# Reading a nanobody interface on a bacterial HIT domain-containing protein

Target, the HIT domain-containing protein: MTDCVFCRIIATELPADVVAEDDEFLAFRDVQPRAKTHVLIVPKLHVDNLDGWLASGGSSDRMLTFVTTIAAQEGVSGRYRLITNVGEDAGQTVPHLHWHVLAGPRLPGF

Starting nanobody: QVQLVESGGRLVQTGGSLRLSCAASGDTSSISYTGWFRQAPGKEREFVAAINRSGTRKYYADSVAGRFTISRDNAKNTVALQMNSLKPEDTAIYYCAALRVARYYWEADYWGQGTQVTVSS

The predicted pose of the binder on its target:
């Protein structure tokens, strides 16, 4: 019973193109990719953003290890951009912590 | 350039079980999900179940959850739907589909021809 789209994806209430998962994290492809590789990585625990993750006591080492594992699976080790937006002013539209793993030629500039 | 062939549809009694199979052939490298839809007479085609390529993600419609199980055999490139505790409302033509996710819903790129399942009361 939640209105979070990522929680619904985690619970298999909504479909997603899942790349990998473990007991804490889920990786799935963005439905509107901005690059050749565009994978979203989320904790299964609902926290609003990175600040919430740290407040929950979650392991950032495990989260970032999962990120690098996904980058390796996608063949982009050493050549990807990792982004998380914190808050609406920074462009966060889903209030569930998510990382964008972006890779490919000609990624957009800042 | 993908063919999907269903098999296993037949007449069964209420409370019975049935196993459907879907064999995929052709260029299957771009298929991320395979699944089942069904269409009862006079109704729109509705989602039943889906499974991803690795078999680690399975989805079920609420109406079949707990009674149906989707599985895949990568060696045979087949997907199966085990249907238990069948009810008359499960009567439908069951279609295998090659699926992708489009904005939180299923979009079928390829369909099989369908196999009839009839559950007698």

The site centres on a target loop spanning T12 to V18, bordered by helical V5, I9 and I10 and strand residues E21 and L26. The nanobody meets it with Y33 from CDR1, R57 and Y59 from CDR2, and V101, Y104 and W106 from CDR3. Numbering is sequential along each chain, without an antibody scheme.

Every structure and outcome here is computed, and none is measured. Each mutant is made from and compared with the template, the best design so far.

## Around the target's P15 and A16

Problem: What does S32A+Y59A do?

Solution: It is predicted to weaken binding greatly. In the template, S32 grazes target D17, while Y59 rests on target T12 and P15 and hydrogen-bonds to the A16 backbone. Losing that ring is the likelier cause, though the mutant has no reliable pose to inspect.

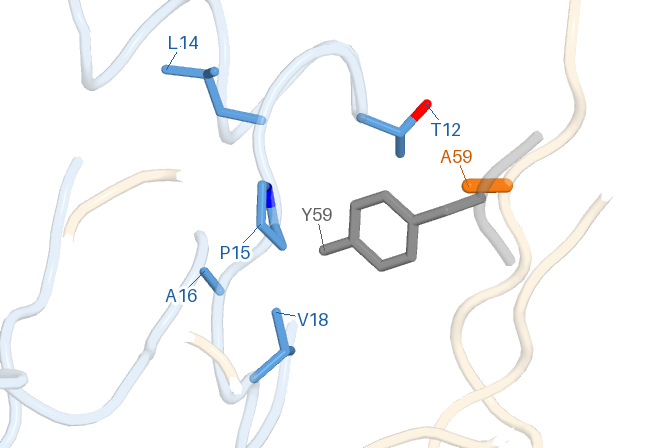
Y59A beside target T12, P15 and A16, with the old side chain gray, the new orange and target residues blue. These views use one predicted model apiece and draw its polar contacts as dashes; the description keeps to bonds found in a majority of the models.

Problem: How does K58I+V101F fare?

Solution: It ranks far lower, and its placement is uncertain. K58 only skimmed target T12, but V101 sat against target P15 and A16, where phenylalanine may fit less well.

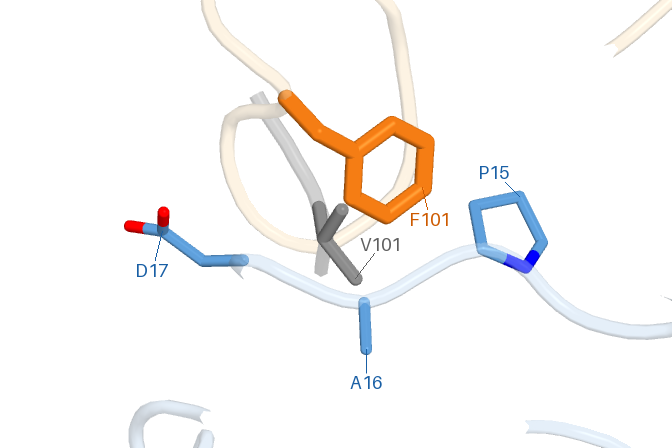
V101F near target P15, A16 and D17.

Problem: What about V101I+Y104T?

Solution: It scores far below the template, with no dependable pose. Isoleucine adds bulk beside target P15, and threonine probably cannot span target V5, I9 and L14 as Y104 did. Either could be responsible.

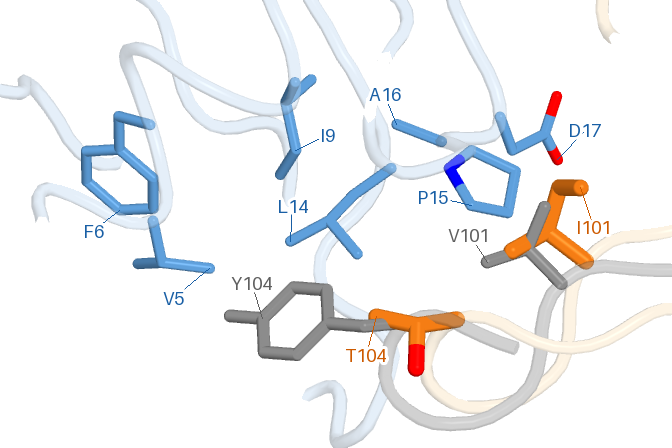
V101I+Y104T with target V5, I9, L14 and P15.

## CDR1, CDR2 and the target's D17 to E21

Problem: What follows from S32N+N52S?

Solution: It ranks about level, and the template stays. Faint contacts with target D17 and V18 vanish, as do R57's packing on target T12 and Y59's hydrogen bond to target A16. These interactions appear dispensable.

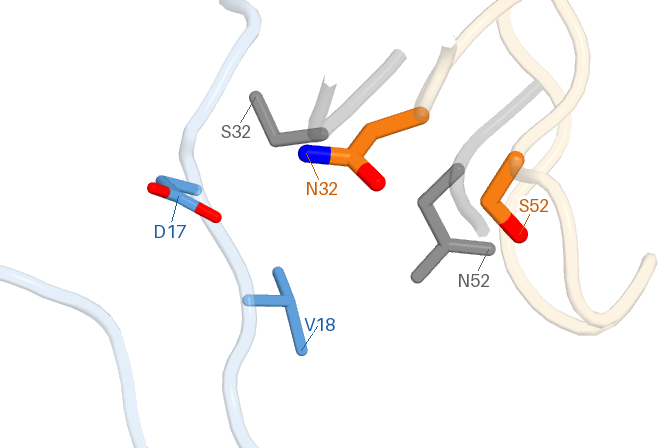
S32N+N52S beside target D17 and V18.

Problem: Where does S32K+R57S rank?

Solution: Far lower, without a trustworthy pose. R57 hydrogen-bonded to the target backbone at I9 and I10, lay against T12, V18 and L26, and formed a salt bridge with E21. Serine lacks that reach and charge, which probably matters more than replacing the lightly engaged S32.

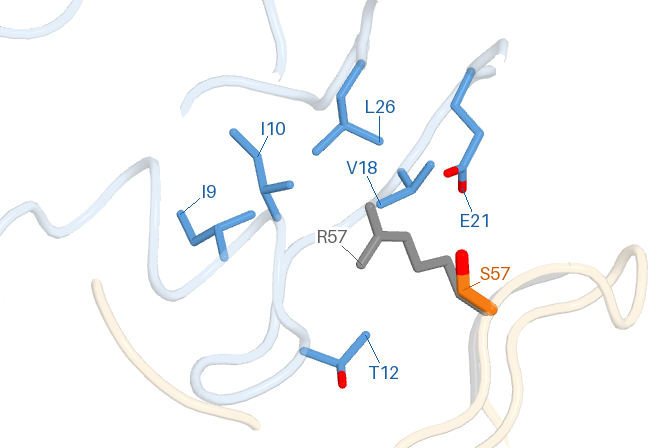
R57S overlaid on the template's pose, with target I9, I10 and E21.

Problem: And R57G+V101I?

Solution: It is expected to hurt badly, and no clear pose emerges. Glycine removes the side chain that paired with target E21 and may loosen CDR2, although isoleucine beside target P15 could share the blame.

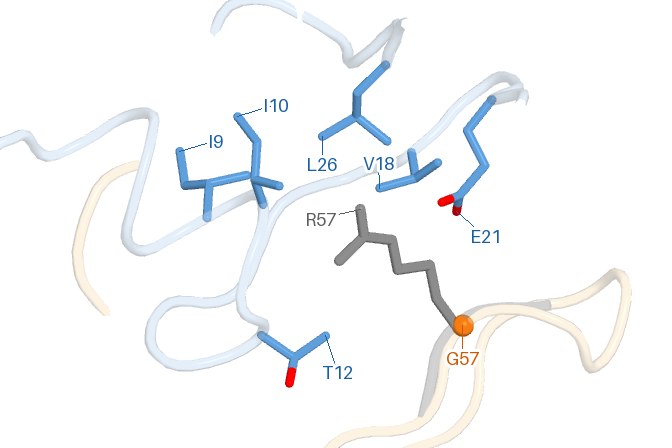
R57G overlaid on the template's pose, with target I9, I10 and E21.

## CDR3 and the target helix

Problem: What happens with A102V+Y104R?

Solution: Predicted binding is essentially unchanged, so the template stays. Position 102 makes no lasting contact either way, and R104 merely brushes target V5 and P15 where tyrosine covered a hydrophobic patch. Y59 loses its hydrogen bond to target A16, but K58's backbone gains one to target T12, perhaps compensating.

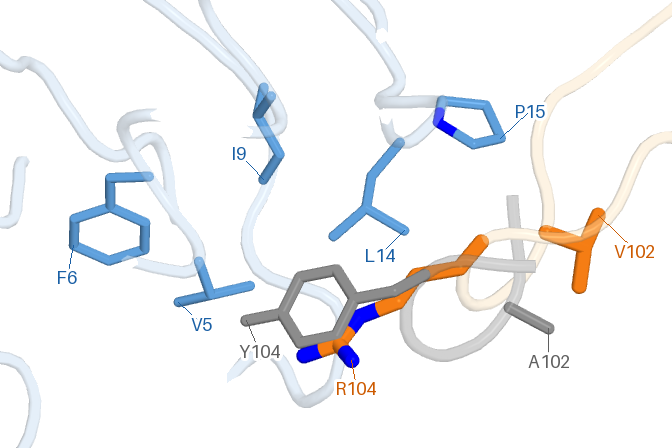
A102V+Y104R near target V5, I9 and P15.

Problem: How does Y33R+Y104V compare?

Solution: It scores far below the template and cannot be placed reliably. Y33 lay against target A16 and hydrogen-bonded to its backbone. Since Y104's ring was just replaced without net cost, suspicion falls on Y33R, though valine may be too short at 104.

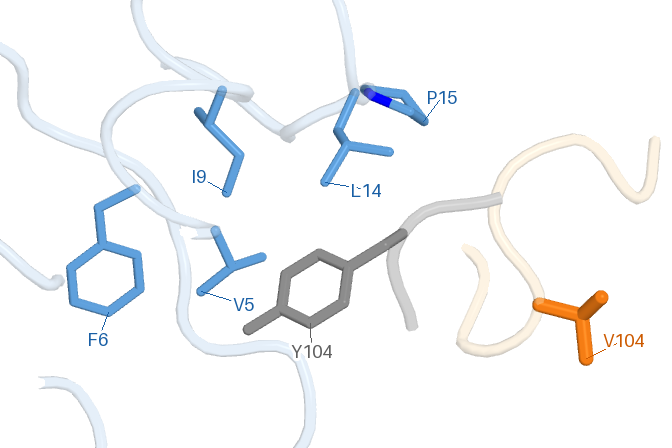
Y104V overlaid on the template's pose, with target V5, I9 and L14.

## Facing the target's D17 and V18

Problem: What does S32K+Y105R do?

Solution: It is predicted to strengthen binding and becomes the template. K32 reaches target D17, which serine hardly met, packing against it and forming a salt bridge. Position 105 only skims target P15 before and after, so the new charge pair is the likelier cause. The gain comes despite R57 leaving target T12 and L26 and Y59 losing its bond to target A16.

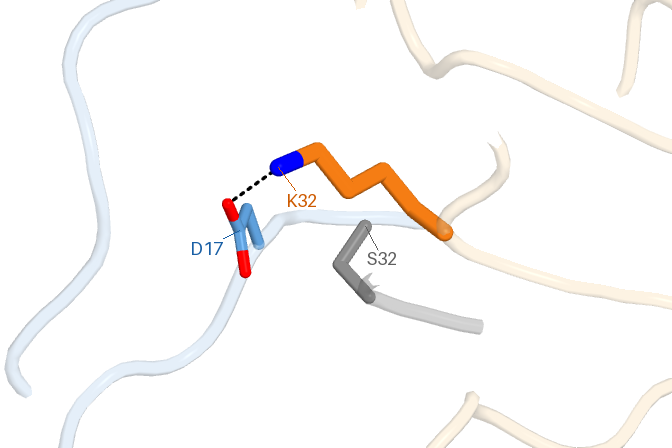
S32K beside target D17.

Problem: What comes of N52L+K58T?

Solution: It is predicted to boost binding and is carried forward. Neither old residue held a stable contact; now L52 nestles against target V18 and T58 grazes target T12. Leucine against valine is a plausible hydrophobic gain. Meanwhile K32 hydrogen-bonds to the target's V18 backbone, and R57 regains target L26 while nearing the like-charged K44.

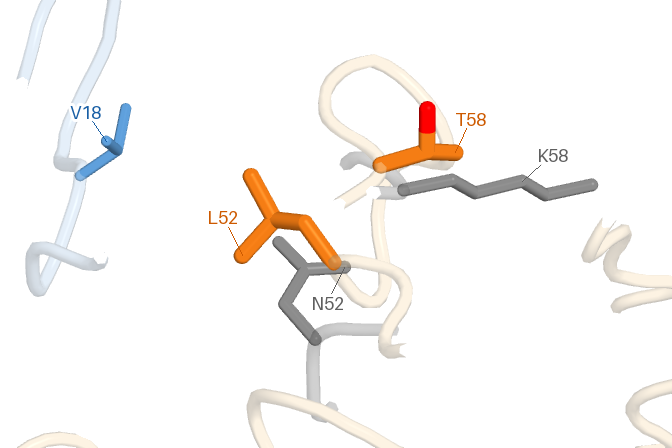
N52L+K58T with target V18.

## The side chains around the central loop

Problem: How does Y59D+Y104F fare?

Solution: It ranks far lower. F104 keeps tyrosine's contacts with target V5, I9 and V31 and adds L14, whereas D59 scarcely reaches target T12 and P15. That points to trading the Y59 ring for a short, charged group. Y33 gains a hydrogen bond to the target backbone at V18, but R57 loses its own at I10.

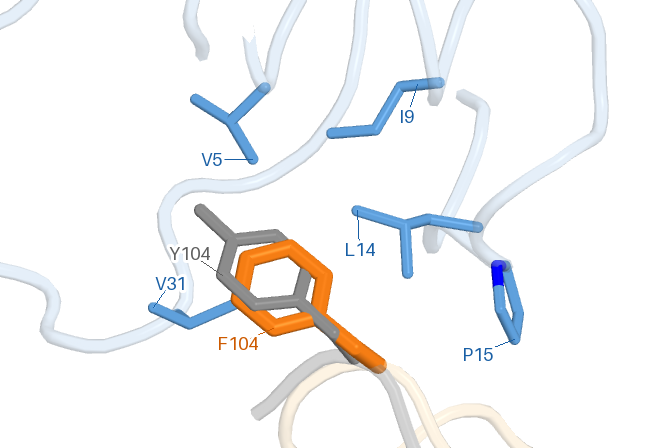
Y104F among target V5, I9, L14 and V31.

Problem: What about Y33W+R105K?

Solution: It is predicted to diminish binding sharply, leaving the pose unresolved. R105K preserves the charge at a marginal contact with target P15. Tryptophan seems more disruptive, being larger and lacking tyrosine's hydroxyl where Y33 bonded to the target's A16 backbone.

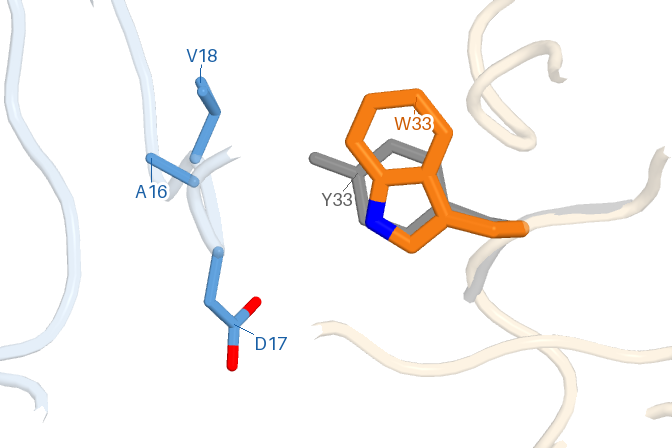
Y33W beside target A16, D17 and V18.

Problem: Where does V101F+Y104F land?

Solution: It scores far below the template. F101 still meets target P15 and A16, but F104 loses target V5 and I9, keeping V31. R57 exchanges target V18 for T12, and T56 gains a hydrogen bond to target E21. Because F104 reached the helix in an earlier mutant, bulk at 101 may be shifting the fit.

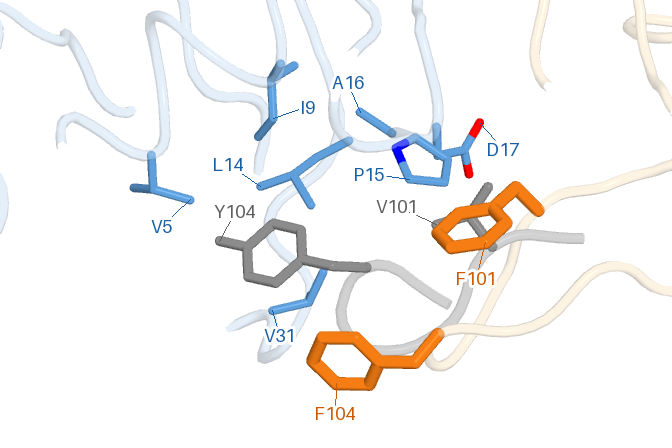
V101F+Y104F with target V5, I9, P15, A16 and V31.

Problem: What follows from Y33E+Y59P?

Solution: It is expected to hurt greatly, and yields no credible pose. The tyrosines that held target A16, T12 and P15 are gone. Glutamate may also repel target D17, and proline may distort the nanobody backbone.

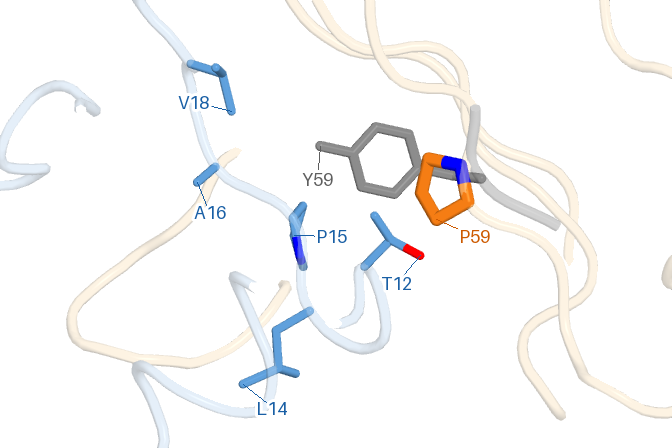
Y59P near target T12, P15 and A16.

Problem: And L52N+V101A?

Solution: It ranks far lower, with its placement in doubt. Asparagine removes the leucine that met target V18, and alanine offers less surface to target P15 and A16. Both plausibly cost hydrophobic packing.

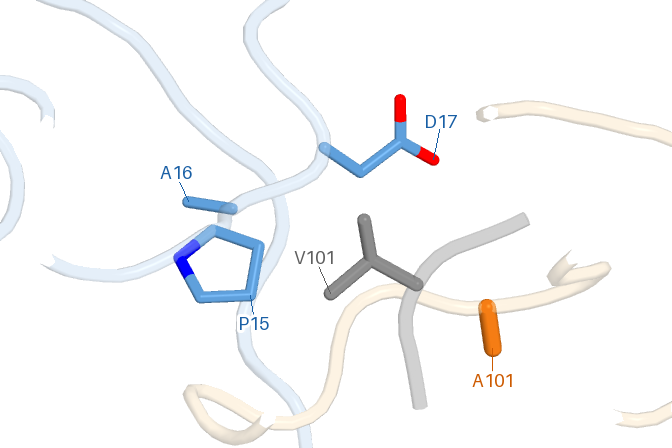
V101A beside target P15, A16 and D17.

## CDR2 and the target's T12

Problem: What does T58S+R103D do?

Solution: It scores above the template and replaces it. Where T58 only grazed target T12, S58 hydrogen-bonds to it through the nanobody backbone, so the smaller side chain may let CDR2 settle closer. R103 brushed target V31 and Q32; D103 brushes only V31. R57 also regains target T12, and Y104 target L14. Neither substitution can be credited alone.

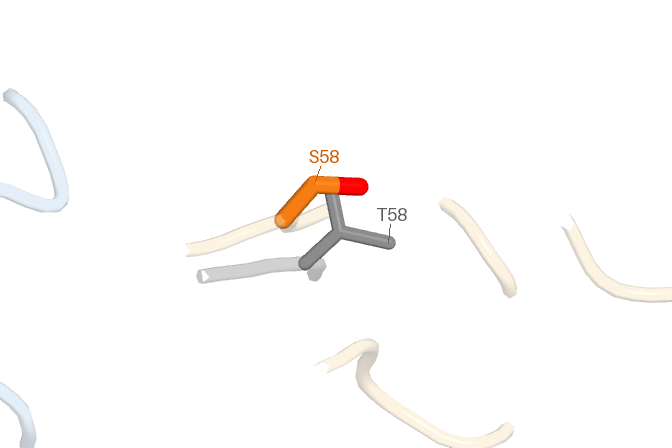
T58S, with no target residue near enough to draw.

Problem: How does R57L+S58D compare?

Solution: It is predicted to weaken binding. L57 still lies against target V18 and E21 but cannot make arginine's salt bridge or its hydrogen bonds to target I9 and I10. D58 also loses the bond to target T12. Hydrophobic contact alone seems a poor replacement.

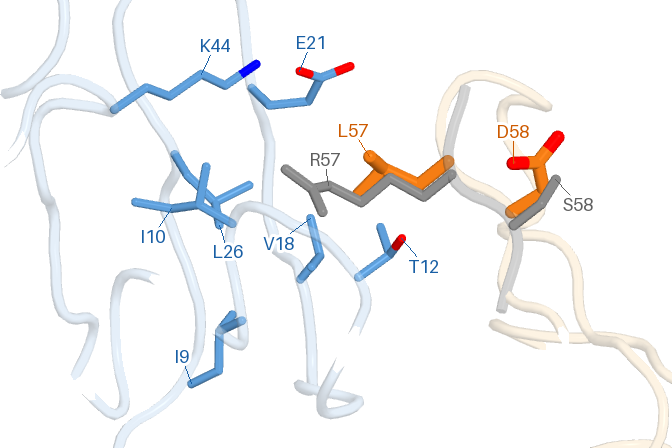
R57L+S58D with target I9, I10, T12, V18 and E21.

## The whole interface

The best design is the T58S+R103D mutant. It ranks far higher than the start, differs from it by S32K+N52L+K58S+R103D+Y105R, and has a confidently predicted interface.

Final nanobody: QVQLVESGGRLVQTGGSLRLSCAASGDTSSIKYTGWFRQAPGKEREFVAAILRSGTRSYYADSVAGRFTISRDNAKNTVALQMNSLKPEDTAIYYCAALRVADYRWEADYWGQGTQVTVSS

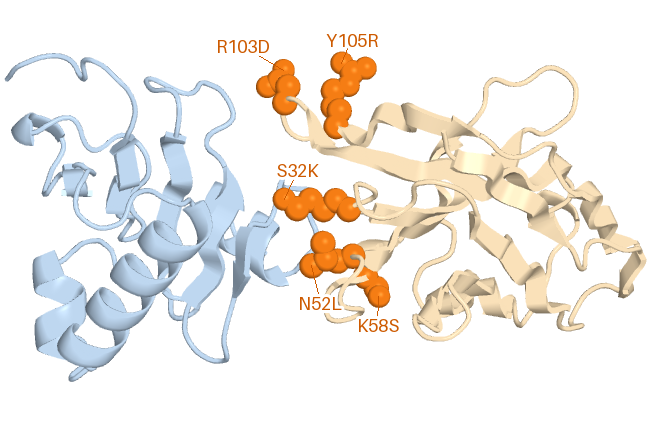
The final complex, target pale blue and nanobody pale orange, with side chains changed from the start as orange spheres.

Substitutions always came in pairs, so preferences at single positions are inferences. The predictions favor arginine at 57, linking the target's I9 and I10 backbone to E21. Around target P15 and A16, they favor tyrosines at 33 and 59 and a compact valine at 101; W106 also contacts P15 but was never varied. Beside this core, they favor lysine at 32 for target D17, leucine at 52 for target V18, and a small serine at 58 near target T12.

Y104 covers hydrophobic target residues, though arginine was tolerated there in one pairing. The predictions argue against replacing R57, giving up Y33 or Y59, or making V101 either larger or smaller.